# Designing a minibinder for a RidA family protein

The target is a RidA family protein from an Acidimicrobiia bacterium.

Target sequence: MSRTAVDLPLYPGFEGPYSQGAAGGGILYTSGQLPFDPEAGRIVDGPVEAQVRTCLQNIERIVVAGGSGMDCVIRCCVFARRYSDFQAVSRAYAEAFSEPYPARTFITVADLPEGVDVIIEAVAFVPESLPAQHE

Starting binder: MKLRARLYVRIRNEEGKTAYVRIEVDADSREDVAKEFIKRVVEELGDFADEDEVEEVLEKLLEKLKDRDYAEIKAKKGDLVIYLMADIEKYD

The two are predicted to dock like this:
Amino acid sequence: MSRTAVDLPLYPGFEGPYSQGAAGGGILYTSGQLPFDPEAGRIVDGPVEAQVRTCLQNIERIVVAGGSGMDCVIRCCVFARRYSDFQAVSRAYAEAFSEPYPARTFITVADLPEGVDVIIEAVAFVPESLPAQHE
Amino acid sequence: MKLRARLYVRIRNEEGKTAYVRIEVDADSREDVAKEFIKRVVEELGDFADEDEVEEVLEKLLEKLKDRDYAEIKAKKGDLVIYLMADIEKYD
């Protein structure tokens, strides 16, 4: 068995020795998603809630491209600049999920890129395809 | 000039079931990509979801793809939830 990569042509300045998503054994891992809006071509300005929504939109794009979806996400890690943003992050985060919720870690970090207040990564299971199964 | 295009389809149907379809096409023009995407989506989904509703959303996505190499669209039509994403890559 080998690792498969998920890469979308949405982030042409964010290249390196990593994939946007990687899957193996029916589980898909995303890289840490910046609050980068691919249509605008920039990091989202504004309150941390807007950045959280954008991070989660990027996660959705990657998991869907990998044959999964937000309802298949089992874990998220939230890396935030300030603990004082905890409630604002949680409000925006809740918009992306319904019960039962994925497991979550929220932690503050020493530094993030300029203009970035939050990064989010996710783990999702990859269900079998419908209407047909392909190898 | 040759194109490689990919369409990612995630649909939750009115029964609450979810399907994922990935379609990859090699074609000589964006027009041919569009025609093949429509044909393949209909073939791959069968009776899983209302064909007219899915095709309507796909046509909106294809309109966006006329002048860009990536497009996405989300639609909710009652309990039917459709998420489409597509990319086009030029090669050789």
């Amino acid at each position: 068995m080998s690792r498969t990569a998920v890469d979308l042509p949405l982030y042409p300045g964010f290249e390196g020795p990593y994939s946007q998503g990687a899957a193996g054994g029916g589980i898909l891992y995303t890289s840490g998603q910046l609050p980068f809006d691919p249509e605008a071509g920039r990091i989202v300005d504004g309150p941390v809630e807007a950045q959280v929504r954008t991070c989660l939109q990027n996660i959705e794009r990657i998991v869907v491209a990998g044959g999964s979806g937000m309802d298949c996400v089992i874990r998220c890690c939230v890396f935030a600049r300030r603990y004082s943003d905890f409630q604002a992050v949680s409000r925006a985060y809740a918009e992306a999920f319904s019960e039962p919720y994925p497991a979550r870690t929220f932690i503050t970090v020493a530094d993030l890129p300029e203009g970035v207040d939050v990064i989010i990564e996710a783990v999702a299971f990859v269900p079998e395809s419908l209407p047909a199964q392909h190898e | 000039m040759k194109l490689r295009a990919r369409l990612y389809v995630r649909i939750r149907n009115e029964e609450g079931k979810t399907a994922y379809v990935r379609i990859e096409v090699d074609a000589d023009s964006r027009e041919d990509v569009a025609k093949e995407f429509i044909k393949r989506v209909v073939e791959e989904l069968g009776d899983f979801a209302d064909e007219d509703e899915v095709e309507e959303v796909l046509e909106k996505l294809l309109e966006k793809l006329k002048d860009r190499d990536y497009a996405e669209i989300k639609a909710k039509k009652g309990d039917l939830v459709i998420y489409l994403m597509a990319d086009i890559e030029k090669y050789d």

All structures and affinity changes here are computational predictions, unconfirmed by experiment.

## Trial 1: F48Y

What does F48Y do in a binder loop?

Predicted affinity stays about level, so the starting sequence remains the working design. Binder F48 rests against target L130, whereas tyrosine finds no lasting partner, suggesting that this contact is dispensable.

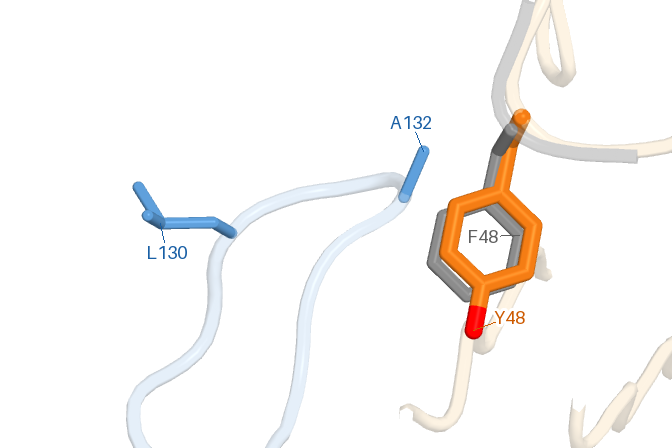
F48Y near target L130 and A132, with the old side chain gray, the new one orange and target residues blue. Here and below, any dashes link polar atoms that lie close in one sampled model; the text counts only contacts that most of the models share.

## Trial 2: R12K, E14S, Y20R, M85A

How do R12K, E14S, Y20R and M85A fare together?

They are expected to reduce affinity sharply and are dropped. Binder R12 and E14 have no steady contacts, but Y20 hydrogen-bonds to the target A65 backbone, and binder M85 covers the target helix at R61, V64 and A65. Alanine may leave a hollow there, though the variant cannot be placed reliably and no replacement is isolated.

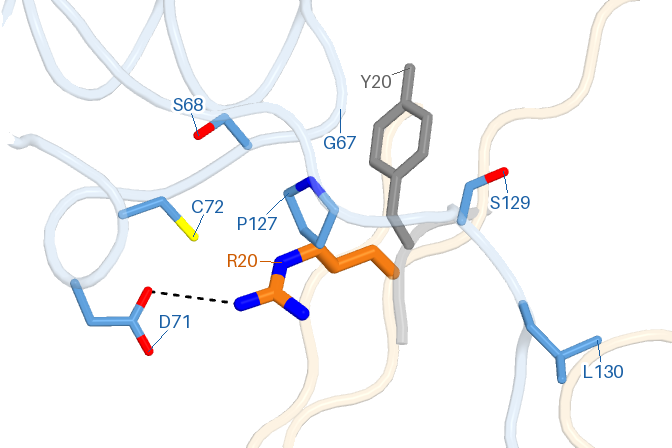
Y20R near target G67, S68, D71 and C72.

## Trial 3: E72L

What follows from E72L in binder strand 3?

A large loss of affinity is predicted, so E72 stays. The glutamate lies against target R61 and forms a salt bridge with it, while leucine only grazes target E60. Binder R10 and Y70 also lose contacts, which new ones elsewhere apparently cannot offset. The charge pairing probably helps position the sheet.

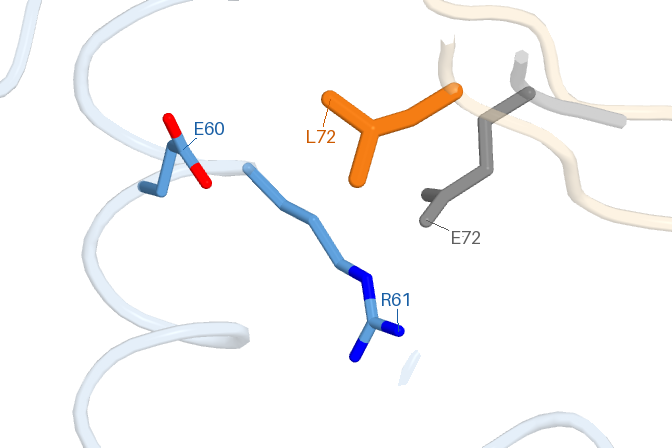
E72L beside target E60 and R61.

## Trial 4: R10Y

How does R10Y play out in binder strand 1?

It is expected to enhance affinity and enters the working design. Arginine forms a salt bridge with target D71 and a hydrogen bond to the target S68 backbone. Tyrosine gives these up, but still touches target V64 and G69, and both leans on and hydrogen-bonds to target D71.

Meanwhile, binder Y8 reaches target V64, and binder Y20 gains a hydrogen bond to target D71 and contact with target C72. A rigid ring with a polar tip seems to organize this patch better than a flexible, charged chain.

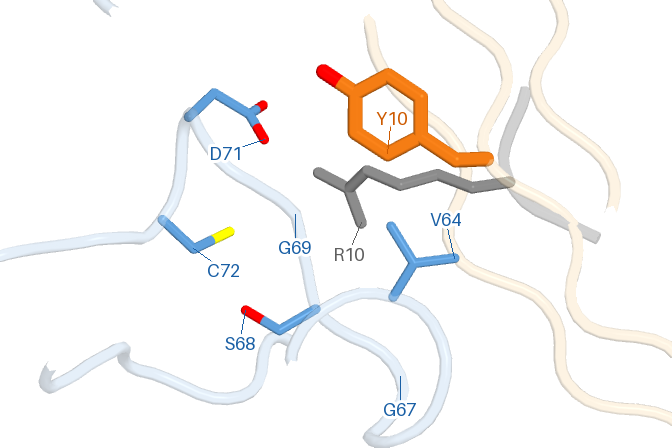
R10Y among target V64, S68, G69 and D71.

## Trial 5: E72D

What happens when E72D shortens the binder's strand 3 acid?

The replacement is expected to reduce affinity and is discarded. Aspartate keeps the salt bridge to target R61 but loses the packing, and sits near the like-charged target E39. Binder Y10 also loses its hydrogen bond to target D71. Despite a new bridge from binder K64 to target E39, reach appears to matter alongside charge.

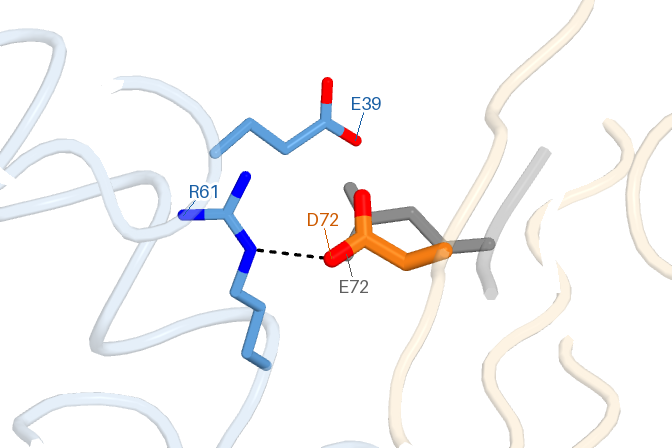
E72D with target E39 and R61.

## Trial 6: K17R

What is the effect of K17R in binder strand 2?

Little change in affinity is expected, and K17 remains. Neither side chain steadily engages the target in this comparison, so exchanging positive charges has little to act on.

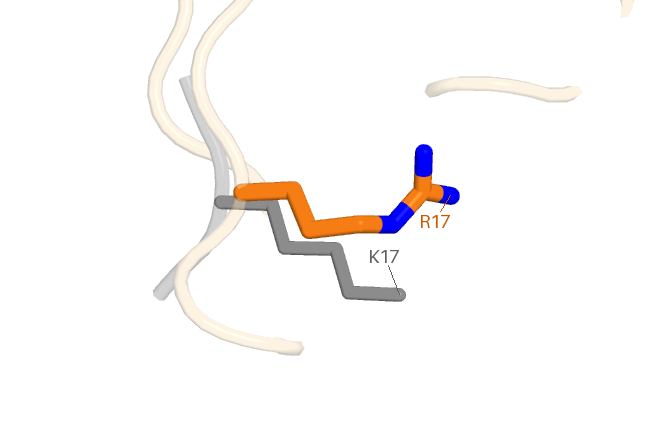
K17R, with no target residue near enough to draw.

## Trial 7: Y8F, Y20R, R22K, Y83L

How does the binder's sheet respond to Y8F, Y20R, R22K and Y83L?

Computed affinity is essentially unchanged, and the set is not adopted. Binder F8 keeps target A65, and binder L83 keeps target E60 and V64. Binder R20 swaps a hydrogen bond for a salt bridge with target D71, while binder K22 loses target G66 and G67. Gains and losses may cancel. Tolerance of Y20R here casts suspicion on M85A in trial 2, although the backgrounds differ.

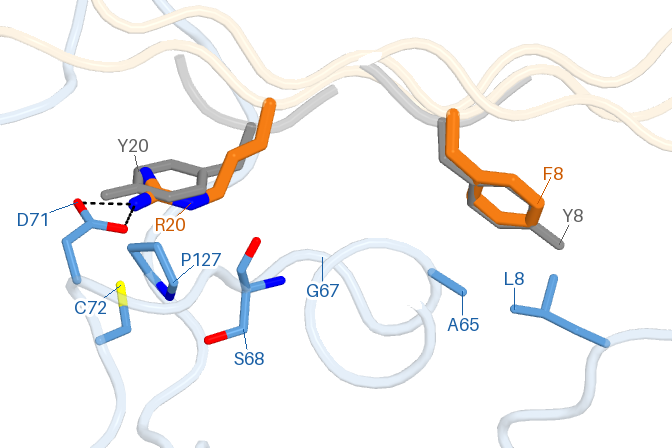
Y20R and Y8F near target L8, A65, S68 and D71.

## Trial 8: Y8H, R22M, L45E, Y70R

What comes of combining Y8H, R22M, L45E and Y70R?

Expected affinity falls steeply, so the working design stands. In strand 3, binder Y70 lies over target P9 and L10; arginine instead approaches target R61, where repulsion is plausible. Binder H8 loses target V64, binder M22 leaves target G66 and G67, and binder E45 loses a faint touch on target L130. Any of these could contribute.

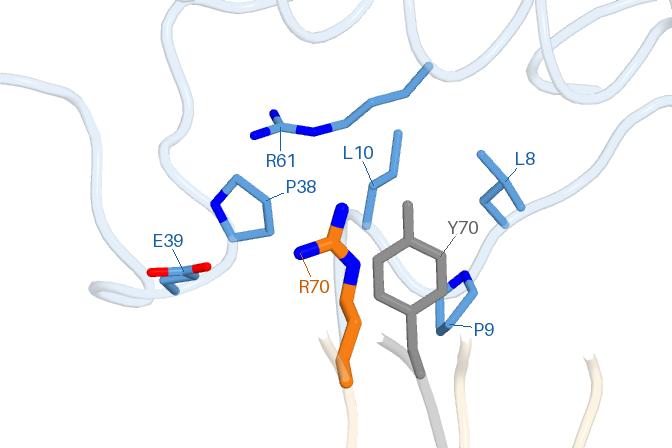
Y70R near target P9, L10 and R61.

## Trial 9: K2R, Y8F, A75E, M85L

Where do K2R, Y8F, A75E and M85L take the binder?

Together they are expected to enhance affinity, and all four join the working design. Binder positions 2 and 75 make no steady contact before or after. Binder F8 retains target V64 and A65, while L85, in binder strand 4, keeps target R61 and V64 but releases A65.

Binder R6 gains a hydrogen bond to the target D7 backbone, and binder F48 meets target P131. Phenylalanine and leucine may better suit the helix's nonpolar face, but neither can be credited alone.

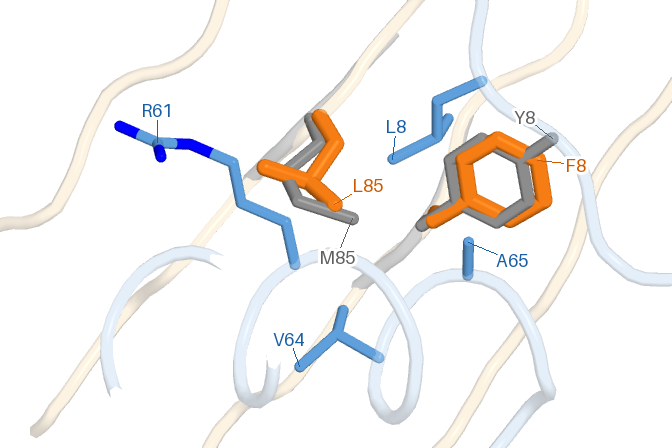
M85L and Y8F against target L8, R61, V64 and A65.

## Trial 10: F8Y, V21K, R22E, L58K

What results from F8Y, V21K, R22E and L58K?

This set is expected to reduce affinity greatly and is rejected. In strand 2, binder V21 contacts target L130, and binder R22 lies along target G66 and G67. Their replacements lose these contacts, binder Y8 loses target V64, and the binder shifts. Binder position 58 has no steady contact either way. Lysine is probably a poor partner for the nonpolar target L130.

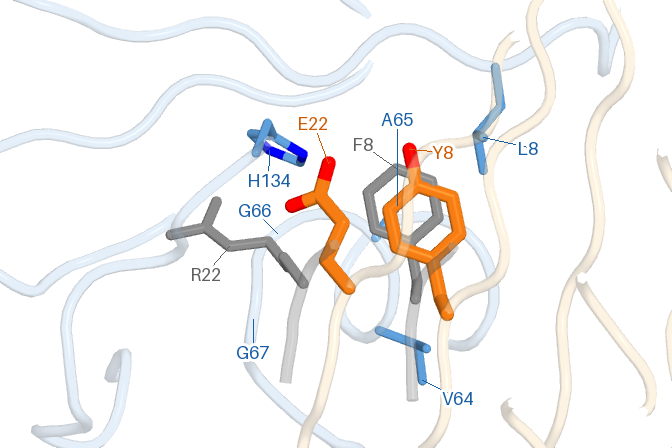
F8Y and R22E near target V64, A65, G66 and G67.

## Trial 11: E44F

How does E44F fare in binder helix 1?

Lower affinity is predicted, so E44 is kept. Both side chains merely brush target L130, and binder F48 loses target P131. The ring seems to add nonpolar surface without useful packing, though the contacts explain little more.

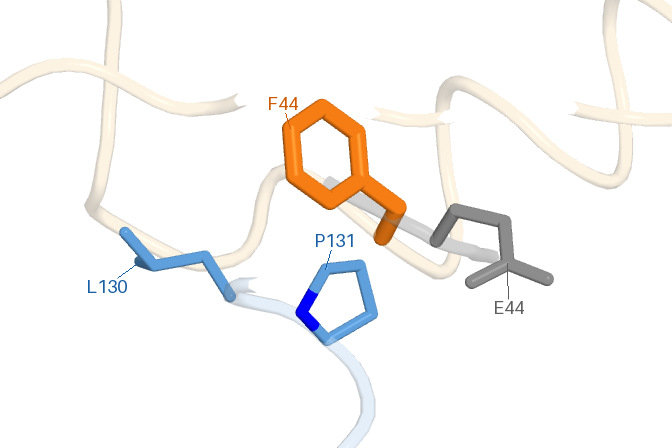
E44F beside target L130 and P131.

## Trial 12: F8V, Y10N, K74N, Y83Q

What do F8V, Y10N, K74N and Y83Q do to the binder?

They are expected to reduce affinity severely and go no further. The three original rings surround target V64, while binder Y10 bonds to target D71 and binder K74 pairs with target E60. Smaller side chains probably dismantle this cluster, but no dependable arrangement of the complex emerges to show how.

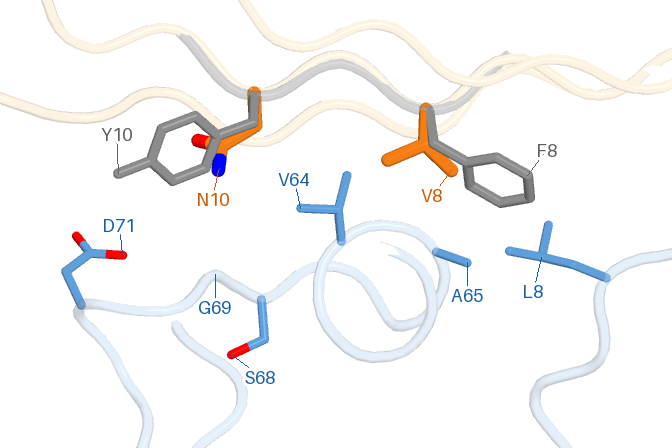
Y10N and F8V overlaid on the working design's pose, near target V64, A65 and D71.

## Trial 13: K74M

What about K74M alone, in binder strand 3?

Predicted affinity drops markedly, and K74 stays. Lysine forms a salt bridge with target E60, which methionine scarcely touches; binder R22 also loses target G66. Since methionine has similar length, the missing charge is the likely cause.

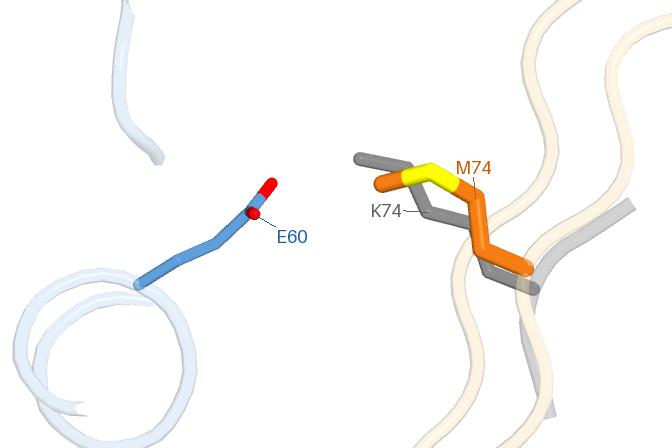
K74M beside target E60.

## Trial 14: E43Y, L45Y, R68K, Y70F

How do E43Y, L45Y, R68K and Y70F affect the binder?

They are expected to leave affinity much as it is and are not retained. The new helix tyrosines only skim the target, and binder position 68 stays unengaged. Binder F70 preserves packing against target P9 and L10, suggesting that the ring matters more than its hydroxyl.

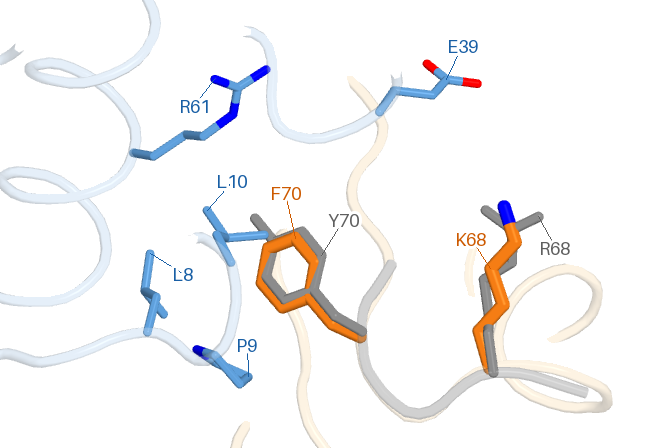
Y70F and R68K near target P9, L10, E39 and R61.

## Trial 15: F8Y, T18I, Y20F, Y70L

What happens with F8Y, T18I, Y20F and Y70L?

A large reduction in affinity is expected, so none is kept. Binder Y20 hydrogen-bonds to target D71, pairs backbones with target S129, and touches target G67, S68, C72 and P127. Phenylalanine retains only target G67. Binder L70 leaves target P9 and L10 for P38, binder Y8 trades target V64 for L8, and binder position 18 remains peripheral. The Y20 hydroxyl may anchor its ring, though this trial does not isolate it.

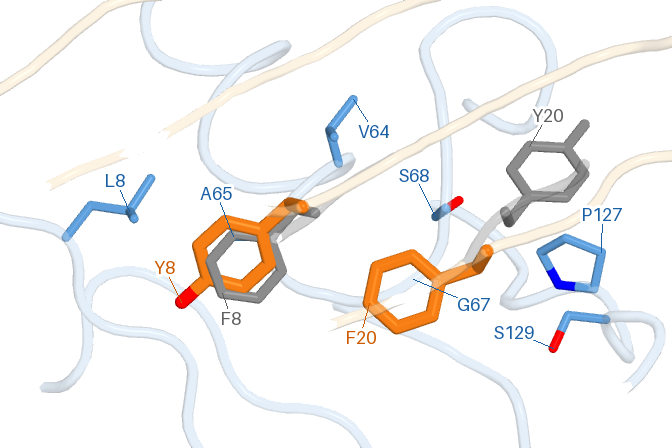
Y20F and F8Y near target A65, G67, S68, P127 and S129.

## Trial 16: R6K, R22K, E44R, D92N

What is the net effect of R6K, R22K, E44R and D92N?

The combination is expected to reduce affinity and is set aside. Binder R44 gains hydrogen bonds and packing along target S129 to Q133. However, binder K6 loses the target D7 backbone, binder K22 loses target G66 and G67, and binder F48 loses target P131; binder position 92 stays uninvolved. New contacts with a possibly mobile tail may not repay those losses.

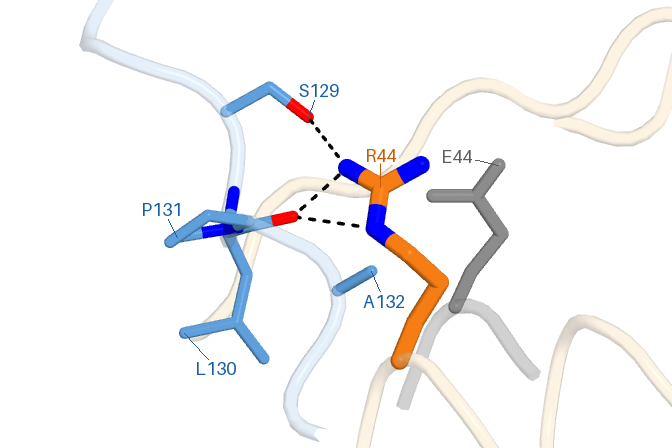
E44R alongside target S129, L130, P131 and A132.

## The resulting design

The best design comes from trial 9 and carries K2R, Y8F, R10Y, A75E and M85L, which together are expected to enhance affinity greatly over the start.

Final binder: MRLRARLFVYIRNEEGKTAYVRIEVDADSREDVAKEFIKRVVEELGDFADEDEVEEVLEKLLEKLKDRDYAEIKEKKGDLVIYLLADIEKYD

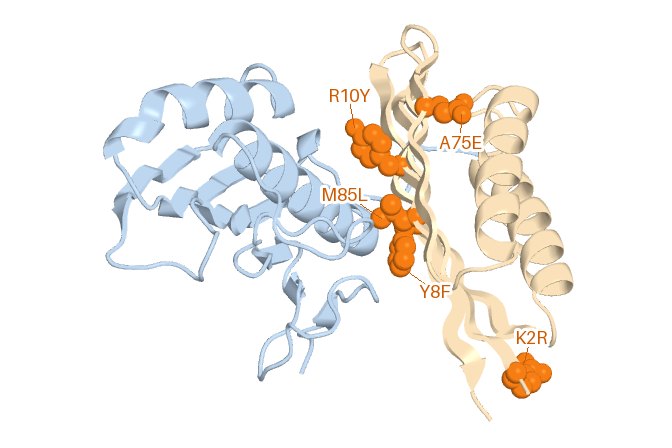
The final complex, with the target pale blue, the binder pale orange and changed side chains as orange spheres.

## What this target wants

The predictions favor a sheet that covers the target helix around V64 with substantial nonpolar side chains, here binder F8, Y83 and L85. Beside them, they favor tyrosines at binder positions 10 and 20 bonding to target D71, and an aromatic ring at binder position 70 over target P9 and L10. Binder R6, V21 and R22 appear to support the edges, though that evidence comes from combined replacements.

Single replacements most clearly support two charge pairs: binder E72 with target R61, and binder K74 with target E60. The predictions disfavor neutralizing either pair or shortening E72 and, less certainly, shrinking the central side chains together or placing positive charge at binder positions 21 and 70.